Nanobody changes against CheX

The target is the chemotaxis protein CheX from Heliomicrobium: MDVKHIDPFLEALHNVLPMLGFQQITRGKLSVGERFVSGKGVIVLIGTTGDVAGNIAYNLTEEVSKKIASTMMGGMPVDTFDALAQSAVSELVNMLTANAAMTLESRQIKMDISPPTIILGQNSTVTICNSRFLTVEYVVDGMKIDVNFGFNQK

The starting nanobody (sequential numbering, not an antibody scheme): QVQLVESGGGLVQAGGSLRLSCAASERTRFIRAMGWFRQAPGKEREFVAAIKWSDGSTDYADSVKGRFTISRDNNKNTISLQMNSLKPEDTAVYYCAASLSTLLVYNRALALHWGQGTQVTVSS

Structure prediction before any mutation:
Amino acid sequence: MDVKHIDPFLEALHNVLPMLGFQQITRGKLSVGERFVSGKGVIVLIGTTGDVAGNIAYNLTEEVSKKIASTMMGGMPVDTFDALAQSAVSELVNMLTANAAMTLESRQIKMDISPPTIILGQNSTVTICNSRFLTVEYVVDGMKIDVNFGFNQK
Amino acid sequence: QVQLVESGGGLVQAGGSLRLSCAASERTRFIRAMGWFRQAPGKEREFVAAIKWSDGSTDYADSVKGRFTISRDNNKNTISLQMNSLKPEDTAVYYCAASLSTLLVYNRALALHWGQGTQVTVSS
Repeated sequence: MDVKHIDPFLEALHNVLPMLGFQQITRGKLSVGERFVSGKGVIVLIGTTGDVAGNIAYNLTEEVSKKIASTMMGGMPVDTFDALAQSAVSELVNMLTANAAMTLESRQIKMDISPPTIILGQNSTVTICNSRFLTVEYVVDGMKIDVNFGFNQK
Repeated sequence: QVQLVESGGGLVQAGGSLRLSCAASERTRFIRAMGWFRQAPGKEREFVAAIKWSDGSTDYADSVKGRFTISRDNNKNTISLQMNSLKPEDTAVYYCAASLSTLLVYNRALALHWGQGTQVTVSS
């Protein structure tokens, strides 16, 4: 994994999340996985093409996902992770990934993104690449957001 | 950098009509919605209308439903707000907004870009 392709995602968190009222954003553990991401409750998957082609999987607990959905909807309570709440989480993931893509484009690195796909379930298994992928843990006001980067490397 | 420029504001009698326009200086493929907010003196900026870029679906504040119509130009980065049956309560500065999210109706913090605003004054 090339660090210049990953750093824009940390920047995207700092660009996007404070406007929604999130304050503490830190990068936690880095780890390496193979082919499959095991879901913690909610996976949001985005495909990429261009200079940085592959799959990005955001992996969240349902508890974190409900809090994100509530914030996206202006503080509206989320008791059930229904279709609207699921859409709200997918929208935030799209905003973060799109922000990172715009940063990459400003650095002459093209990345187009697909509409997000949401996958529900504890221990769901999602193929994101054919080989190794990088997992970056982000901590946002105590909430853990794992981002799994399954980019094809030459 | 996206810049939003509003036009079409002005003074109008109650019961009258105005049409606002908002042009974006450039279009990124990531904008998912554009819309209108308004702010009356001493009040917070409130949602008026939004249009989703993918399917053209619309959201309206209850206070303007049936009187205001948001639309987009098929070939340009422009949205319009047709305001009919105007009331003195509609007096405000109207702001255009663009967002990477379709949830503007719920949360104005999701607006990525704001215009500088255009004054609409409805006299009785």

All structures and binding outcomes here are computed predictions, not measurements.

Round 1 tries R32Q + L103N. The binder's R32, in CDR1, rests against the target's N94, and L103, in CDR3, against target M72 and A88. Should the pair be adopted, the target is predicted to be held far more weakly. No reliable bound arrangement emerges. Putting a polar amide against nonpolar side chains is a plausible cost, but the two changes cannot be separated.

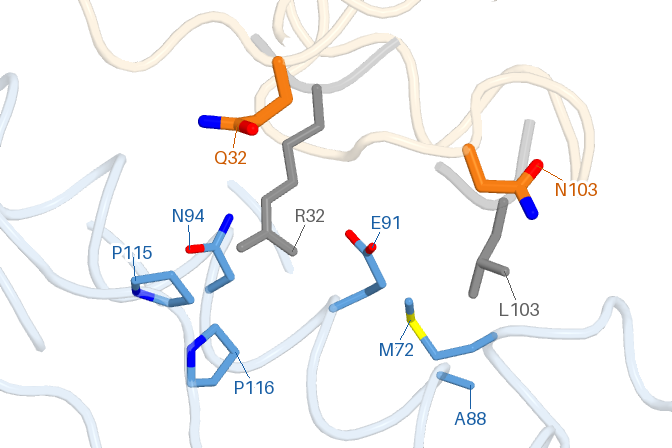
L103N + R32Q near target M72, A88, E91 and N94, with old side chains gray, new ones orange and target residues blue. Only one of the repeated predictions is pictured each time, with dashes for its possible hydrogen bonds; a bond that most other predictions lack is treated as absent in the text.

Round 2 tries L110Y in CDR3, where leucine nestles against the target's L20, M72 and M95. Predicted binding is far worse than that of the parent sequence, the best design so far. Tyrosine keeps L20 and M72 but loses M95, and binder R29, T102 and L103 each give up a contact. The ring probably fits this nonpolar hollow badly enough to disturb the wider interface.

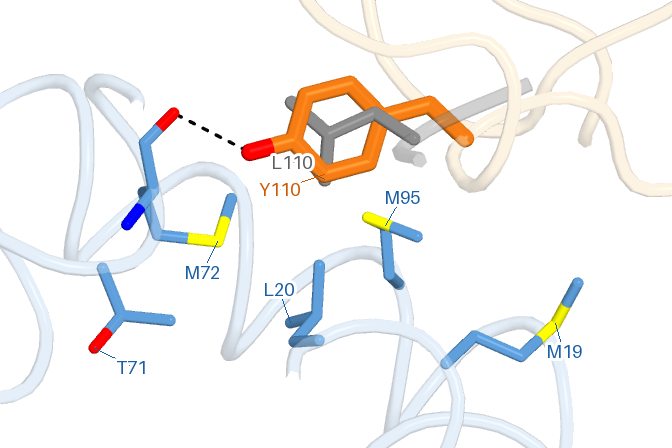
L110Y with target L20, M72 and M95.

Round 3 tries L103S alone, replacing the leucine that touches target M72 and A88. This is expected to make the nanobody bind far worse. The complex cannot be placed with confidence. A small polar serine presumably leaves that patch uncovered, so losing this leucine could be enough to explain round 1.

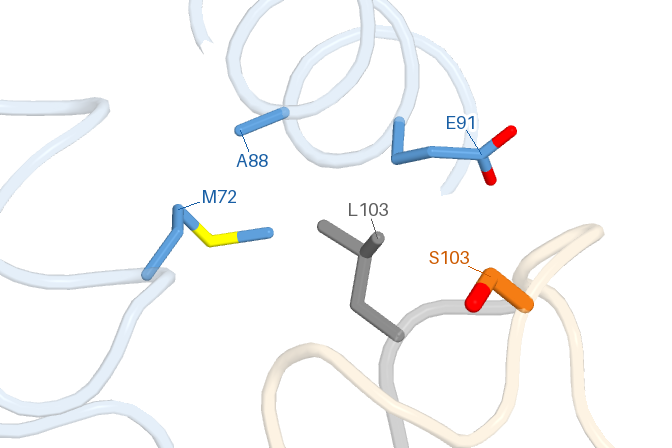
L103S with target M72, A88 and E91.

Round 4 tries L100Y + L103F, both in CDR3. L100 touches the target's M95, and L103 its M72 and A88. With these changes, predicted binding improves. Y100 adds A98, while F103 spreads across M72, M73, L84, S87, A88 and E91. The broad phenyl ring likely covers helical surface that leucine leaves open, though this round cannot divide the credit. Both changes enter the parent sequence.

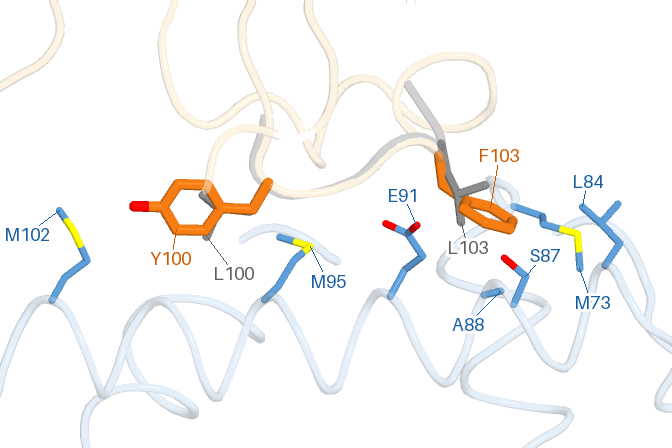
L103F + L100Y with target M73, L84, S87, A88, E91, M95 and M102.

Round 5 tries Y106I + N107M in CDR3. Y106 lies on the target's M73 and L84, while N107 hydrogen bonds to the backbone of target T71 and touches G74. The model suggests that the pair greatly loosens binding. It finds no dependable docking position. Methionine cannot replace the amide's hydrogen bond, and isoleucine has less reach than tyrosine, so either could be responsible.

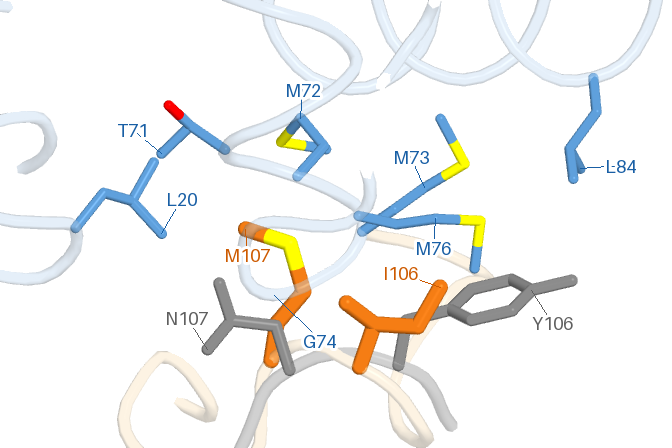
Y106I + N107M, overlaid on the earlier design's pose, with target T71, M73, G74 and L84.

Round 6 tries F30A + Y106L. F30, in CDR1, covers the target's A98, A101, M102 and I113, and Y106 covers M73 and L84. Should these be adopted, the expected hold on the target is much weaker. A30 only grazes N94 and A98, and L106 keeps just M73. Binder R29 loses its links to target E105 and M111, and binder R32 loses the parent sequence's salt bridge to E91. Shrinking both rings probably undermines the neighboring polar contacts too.

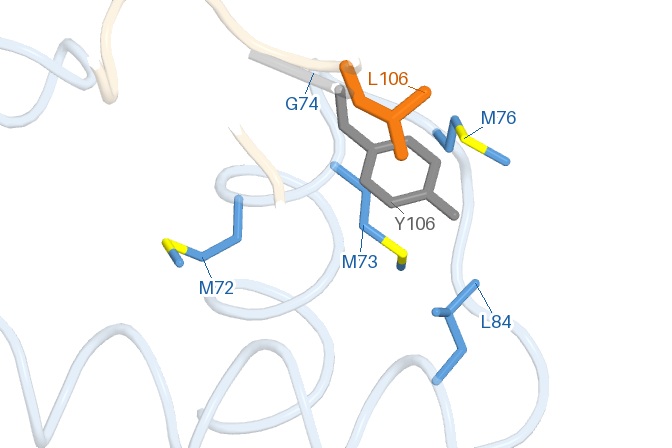
Y106L with target M72, M73 and L84.

Round 7 tries S101T in CDR3. The serine hydrogen bonds to the target's E91 and touches M95. Computed binding is better than that of the parent sequence. Threonine lies against M72, E91 and M95 without that hydrogen bond, and binder R32 leaves target N94. The extra methyl group may help fill the space beside the methionines. T101 is carried forward.

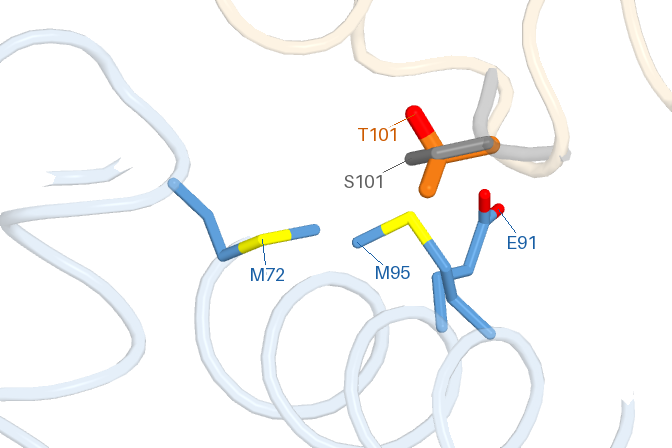
S101T with target M72, E91 and M95.

Round 8 tries L110I, at the leucine set against target L20, M72 and M95. The prediction is that this makes the nanobody bind far worse. Isoleucine merely brushes E91 and M95. Binder Y100 and T101 gain hydrogen bonds, but T101 loses M95. Since isoleucine and leucine are isomers, shape is the likely problem: branching next to the backbone seems to keep the side chain out of the hollow.

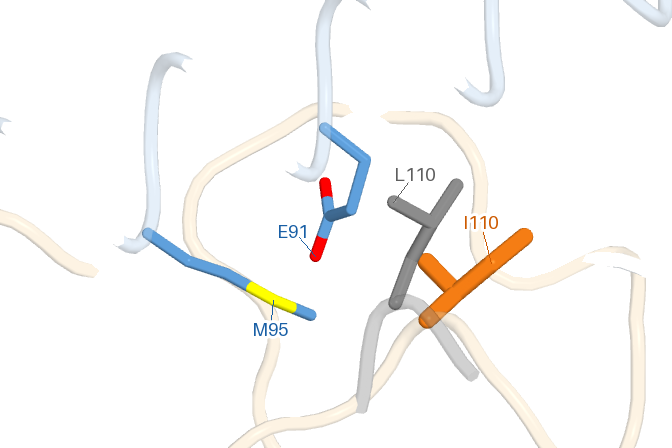
L110I, with the old binder overlaid on the new pose, near target E91 and M95.

Round 9 tries T101S + T102D in CDR3. T101 touches the target's M72, E91 and M95, while T102 hydrogen bonds to E91 through both backbone and side chain. With this pair, modeled binding weakens sharply. S101 hydrogen bonds to E91, but D102 has no lasting contact with the target. Aspartate replaces a hydroxyl donor with a negative charge beside a glutamate, so repulsion is a reasonable suspect.

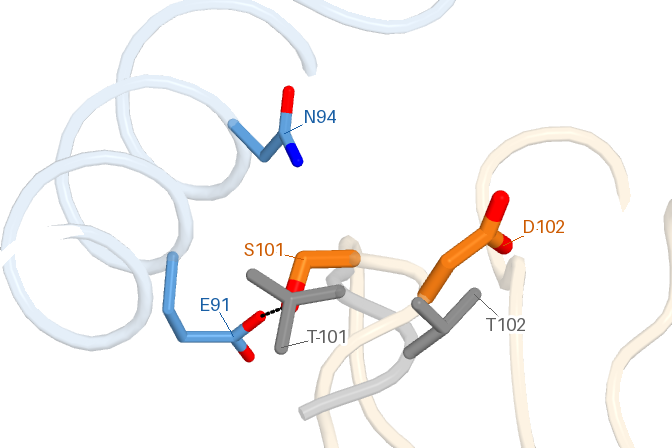
T101S + T102D, with the old binder overlaid on the new pose, near target E91 and N94.

Round 10 tries L112A in CDR3, where the binder's leucine touches target M19 and M95. The modeled complex suggests that this tightens binding. Alanine makes no persistent target contact, so the contacts do not explain the gain. Perhaps the smaller side chain lets the loop settle more comfortably. A112 joins the parent sequence.

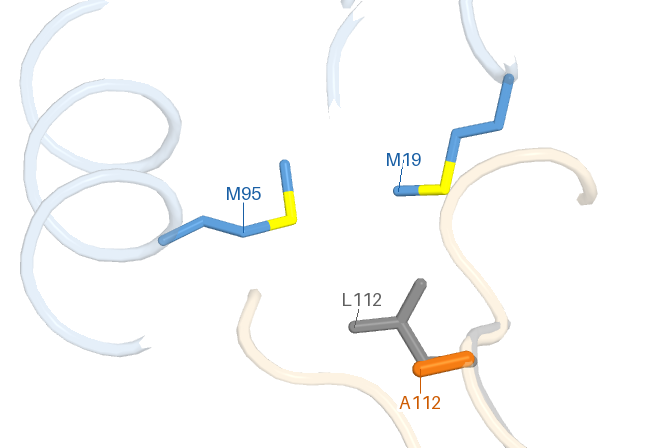
L112A with target M19 and M95.

Round 11 tries F30Y + Y106P. F30 sits on the target's A98, A101, M102 and I113, and Y106 on M73 and L84. Should both be adopted, the target is predicted to be held much more weakly. No trustworthy complex results. Tyrosine might push a hydroxyl into a nonpolar patch, while proline removes a ring and constrains the CDR3 backbone. Neither can be singled out.

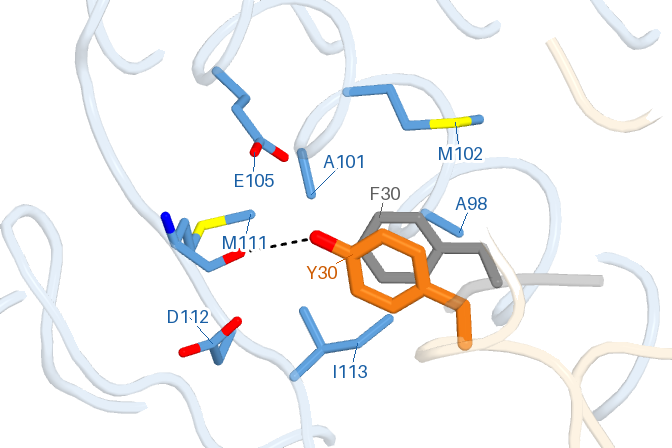
F30Y with target A98, A101, M102 and I113.

Round 12 tries F103W, at the ring spanning target M72, M73, L84, S87, A88 and E91. Expected binding is far worse than that of the parent sequence. Tryptophan keeps all those partners and adds a hydrogen bond to S87, and binder N107 gains one to the M72 backbone. However, binder T101, Y106 and N107 lose their packing against M72, M73 and G74, respectively. The larger ring probably crowds its neighbors, at a cost the extra hydrogen bonds do not repay.

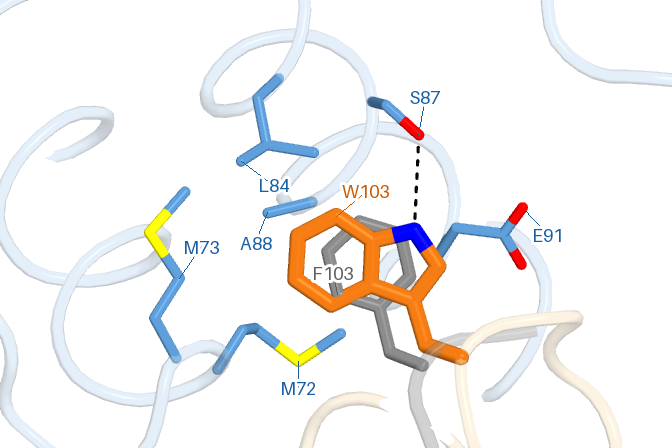
F103W with target M72, M73, L84, S87, A88 and E91.

Round 13 tries F103Q, replacing the same phenylalanine between the target's M72 and A88. This is computed to make the nanobody bind far worse. Glutamine hardly reaches S87, and the binder shifts. Binder S99 and Y100 pick up hydrogen bonds to target E91, but R32's salt bridge and some methionine packing disappear. As with serine, a polar side chain seems unable to anchor this spot.

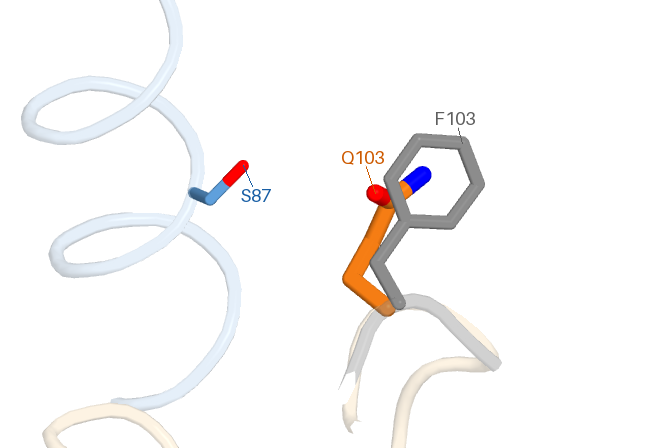
F103Q, with the old binder overlaid on the new pose, near target S87.

Round 14 tries T101S alone, at the threonine touching target M72, E91 and M95. With this change, predicted binding holds about steady, and the parent sequence keeps T101. Serine regains the E91 hydrogen bond and touches M95, while binder Y100 loses M95 and R32 returns to N94. The methyl's advantage in round 7 may therefore depend on the surrounding sequence. This also points to T102D as the main problem in round 9.

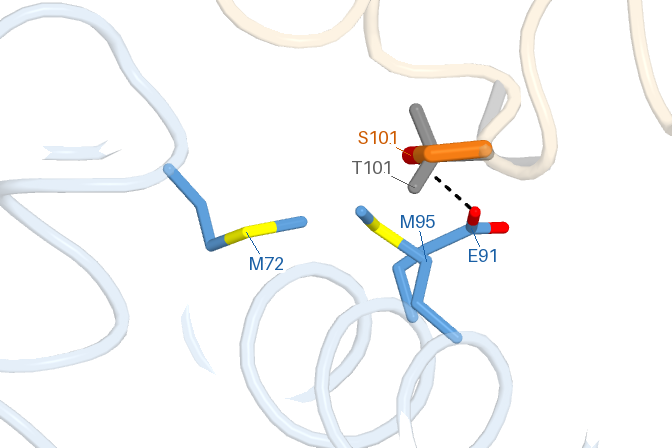
T101S with target M72, E91 and M95.

Round 15 tries F103L, returning the starting residue to where phenylalanine covers target M72, M73, L84, S87, A88 and E91. The modeled complex suggests that this loosens binding. Leucine retains M72, A88 and E91 but misses the rest, and binder T101 loses M72. Leucine apparently offers suitable chemistry with too little coverage, which supports a real contribution from F103 in round 4.

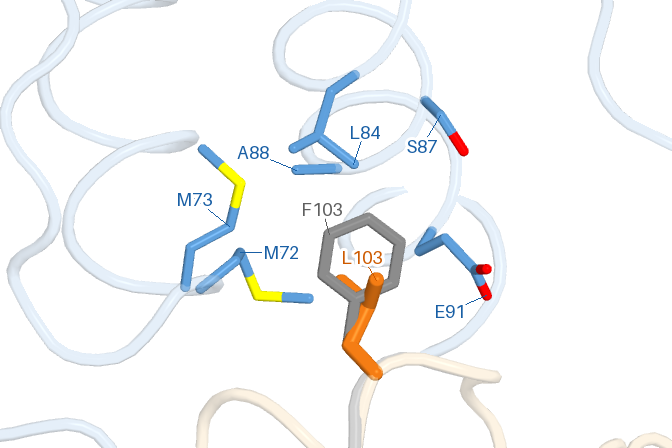
F103L with target M72, M73, L84, S87, A88 and E91.

Round 16 tries R29P + L110E. R29, in CDR1, forms salt bridges with the target's E105 and D112 and hydrogen bonds to its M111 backbone. L110 contacts target L20, M72 and M95. Should these be adopted, the predicted hold is far weaker. The model settles on no credible binding mode. Proline removes the positive charge and glutamate brings a negative one to a greasy site, and either could be costly.

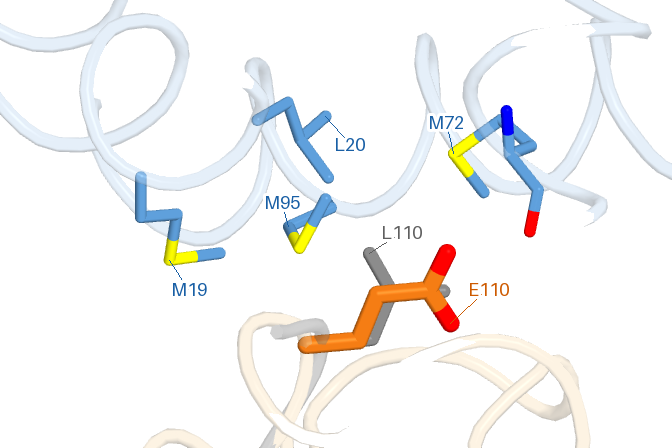
L110E, overlaid on the earlier design's pose, with target M19, L20, M72 and M95.

Round 17 tries F103I, again at the ring lying across the target from M72 and M73 to L84 and A88. Modeled binding is far worse than that of the parent sequence. Isoleucine touches M72, A88 and E91, and binder T101 loses M72, just as with leucine. The contacts do not explain why this drop is larger, though branching near the backbone may suit the loop poorly.

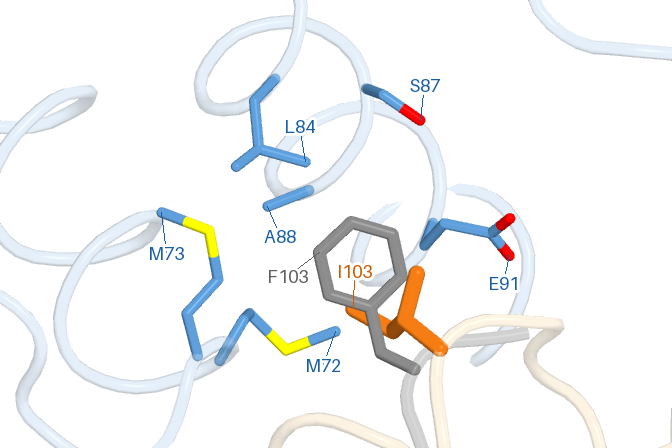
F103I with target M72, M73, L84, S87, A88 and E91.

Round 18 tries Y100L + Y106R. In the parent sequence, Y100 touches the target's M95 and M102, and Y106 its M73 and L84. The pair is predicted to make the nanobody bind about the same, and it is not kept. L100 retains only M95, while R106 keeps both partners, probably through its long carbon chain. Binder R32 gains contact with N94, and T101 a hydrogen bond to E91. Neither tyrosine looks indispensable, although opposing effects could be canceling.

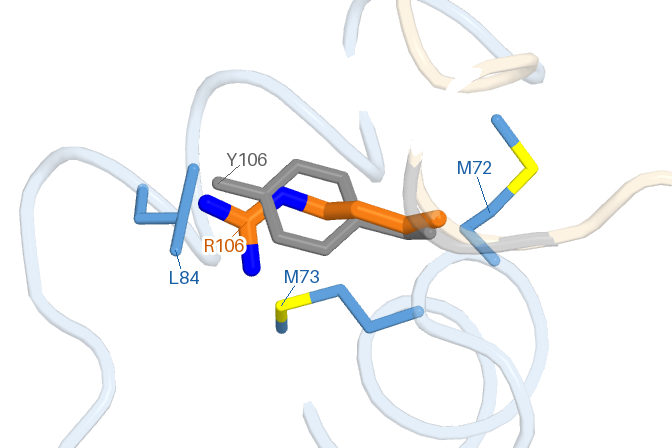
Y106R with target M72, M73 and L84.

The best design overall comes from round 10 and carries L100Y + S101T + L103F + L112A. It has a confidently modeled interface and is predicted to bind far better than the start.

Its sequence is: QVQLVESGGGLVQAGGSLRLSCAASERTRFIRAMGWFRQAPGKEREFVAAIKWSDGSTDYADSVKGRFTISRDNNKNTISLQMNSLKPEDTAVYYCAASYTTFLVYNRALAAHWGQGTQVTVSS

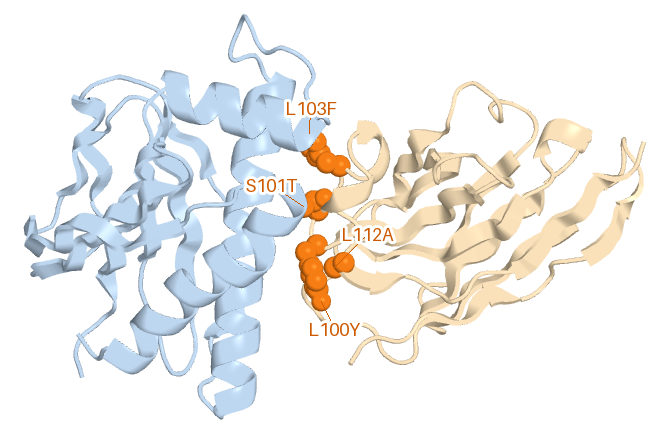
The whole final complex, with the target pale blue, the binder pale orange and side chains that differ from the start as orange spheres.

For CheX, the predictions favor a CDR3 that closely fits the methionine-rich helical surface. The clearest preferences are phenylalanine at binder position 103, over target M72, M73, L84 and A88, and leucine at 110, against L20, M72 and M95. At 103, avoid polar residues, smaller aliphatics and tryptophan. At 110, even isoleucine or tyrosine fares badly.

Around the target's E91, the predictions favor threonine or serine at binder 101 and threonine rather than an acid at 102, with R32 supplying a salt bridge. Position 100 accepts tyrosine or, in the combination tried, leucine. Position 106 seems to need enough reach for both M73 and L84, and 112 does better as alanine than leucine.

Binder R29 against the acidic E105 and D112, F30 on the patch around A98 and I113, and N107 at the T71 backbone also look worth keeping, though each is only changed alongside another residue. Throughout, extra hydrogen bonds do not rescue predicted binding when the nonpolar fit at 103 or 110 is spoiled.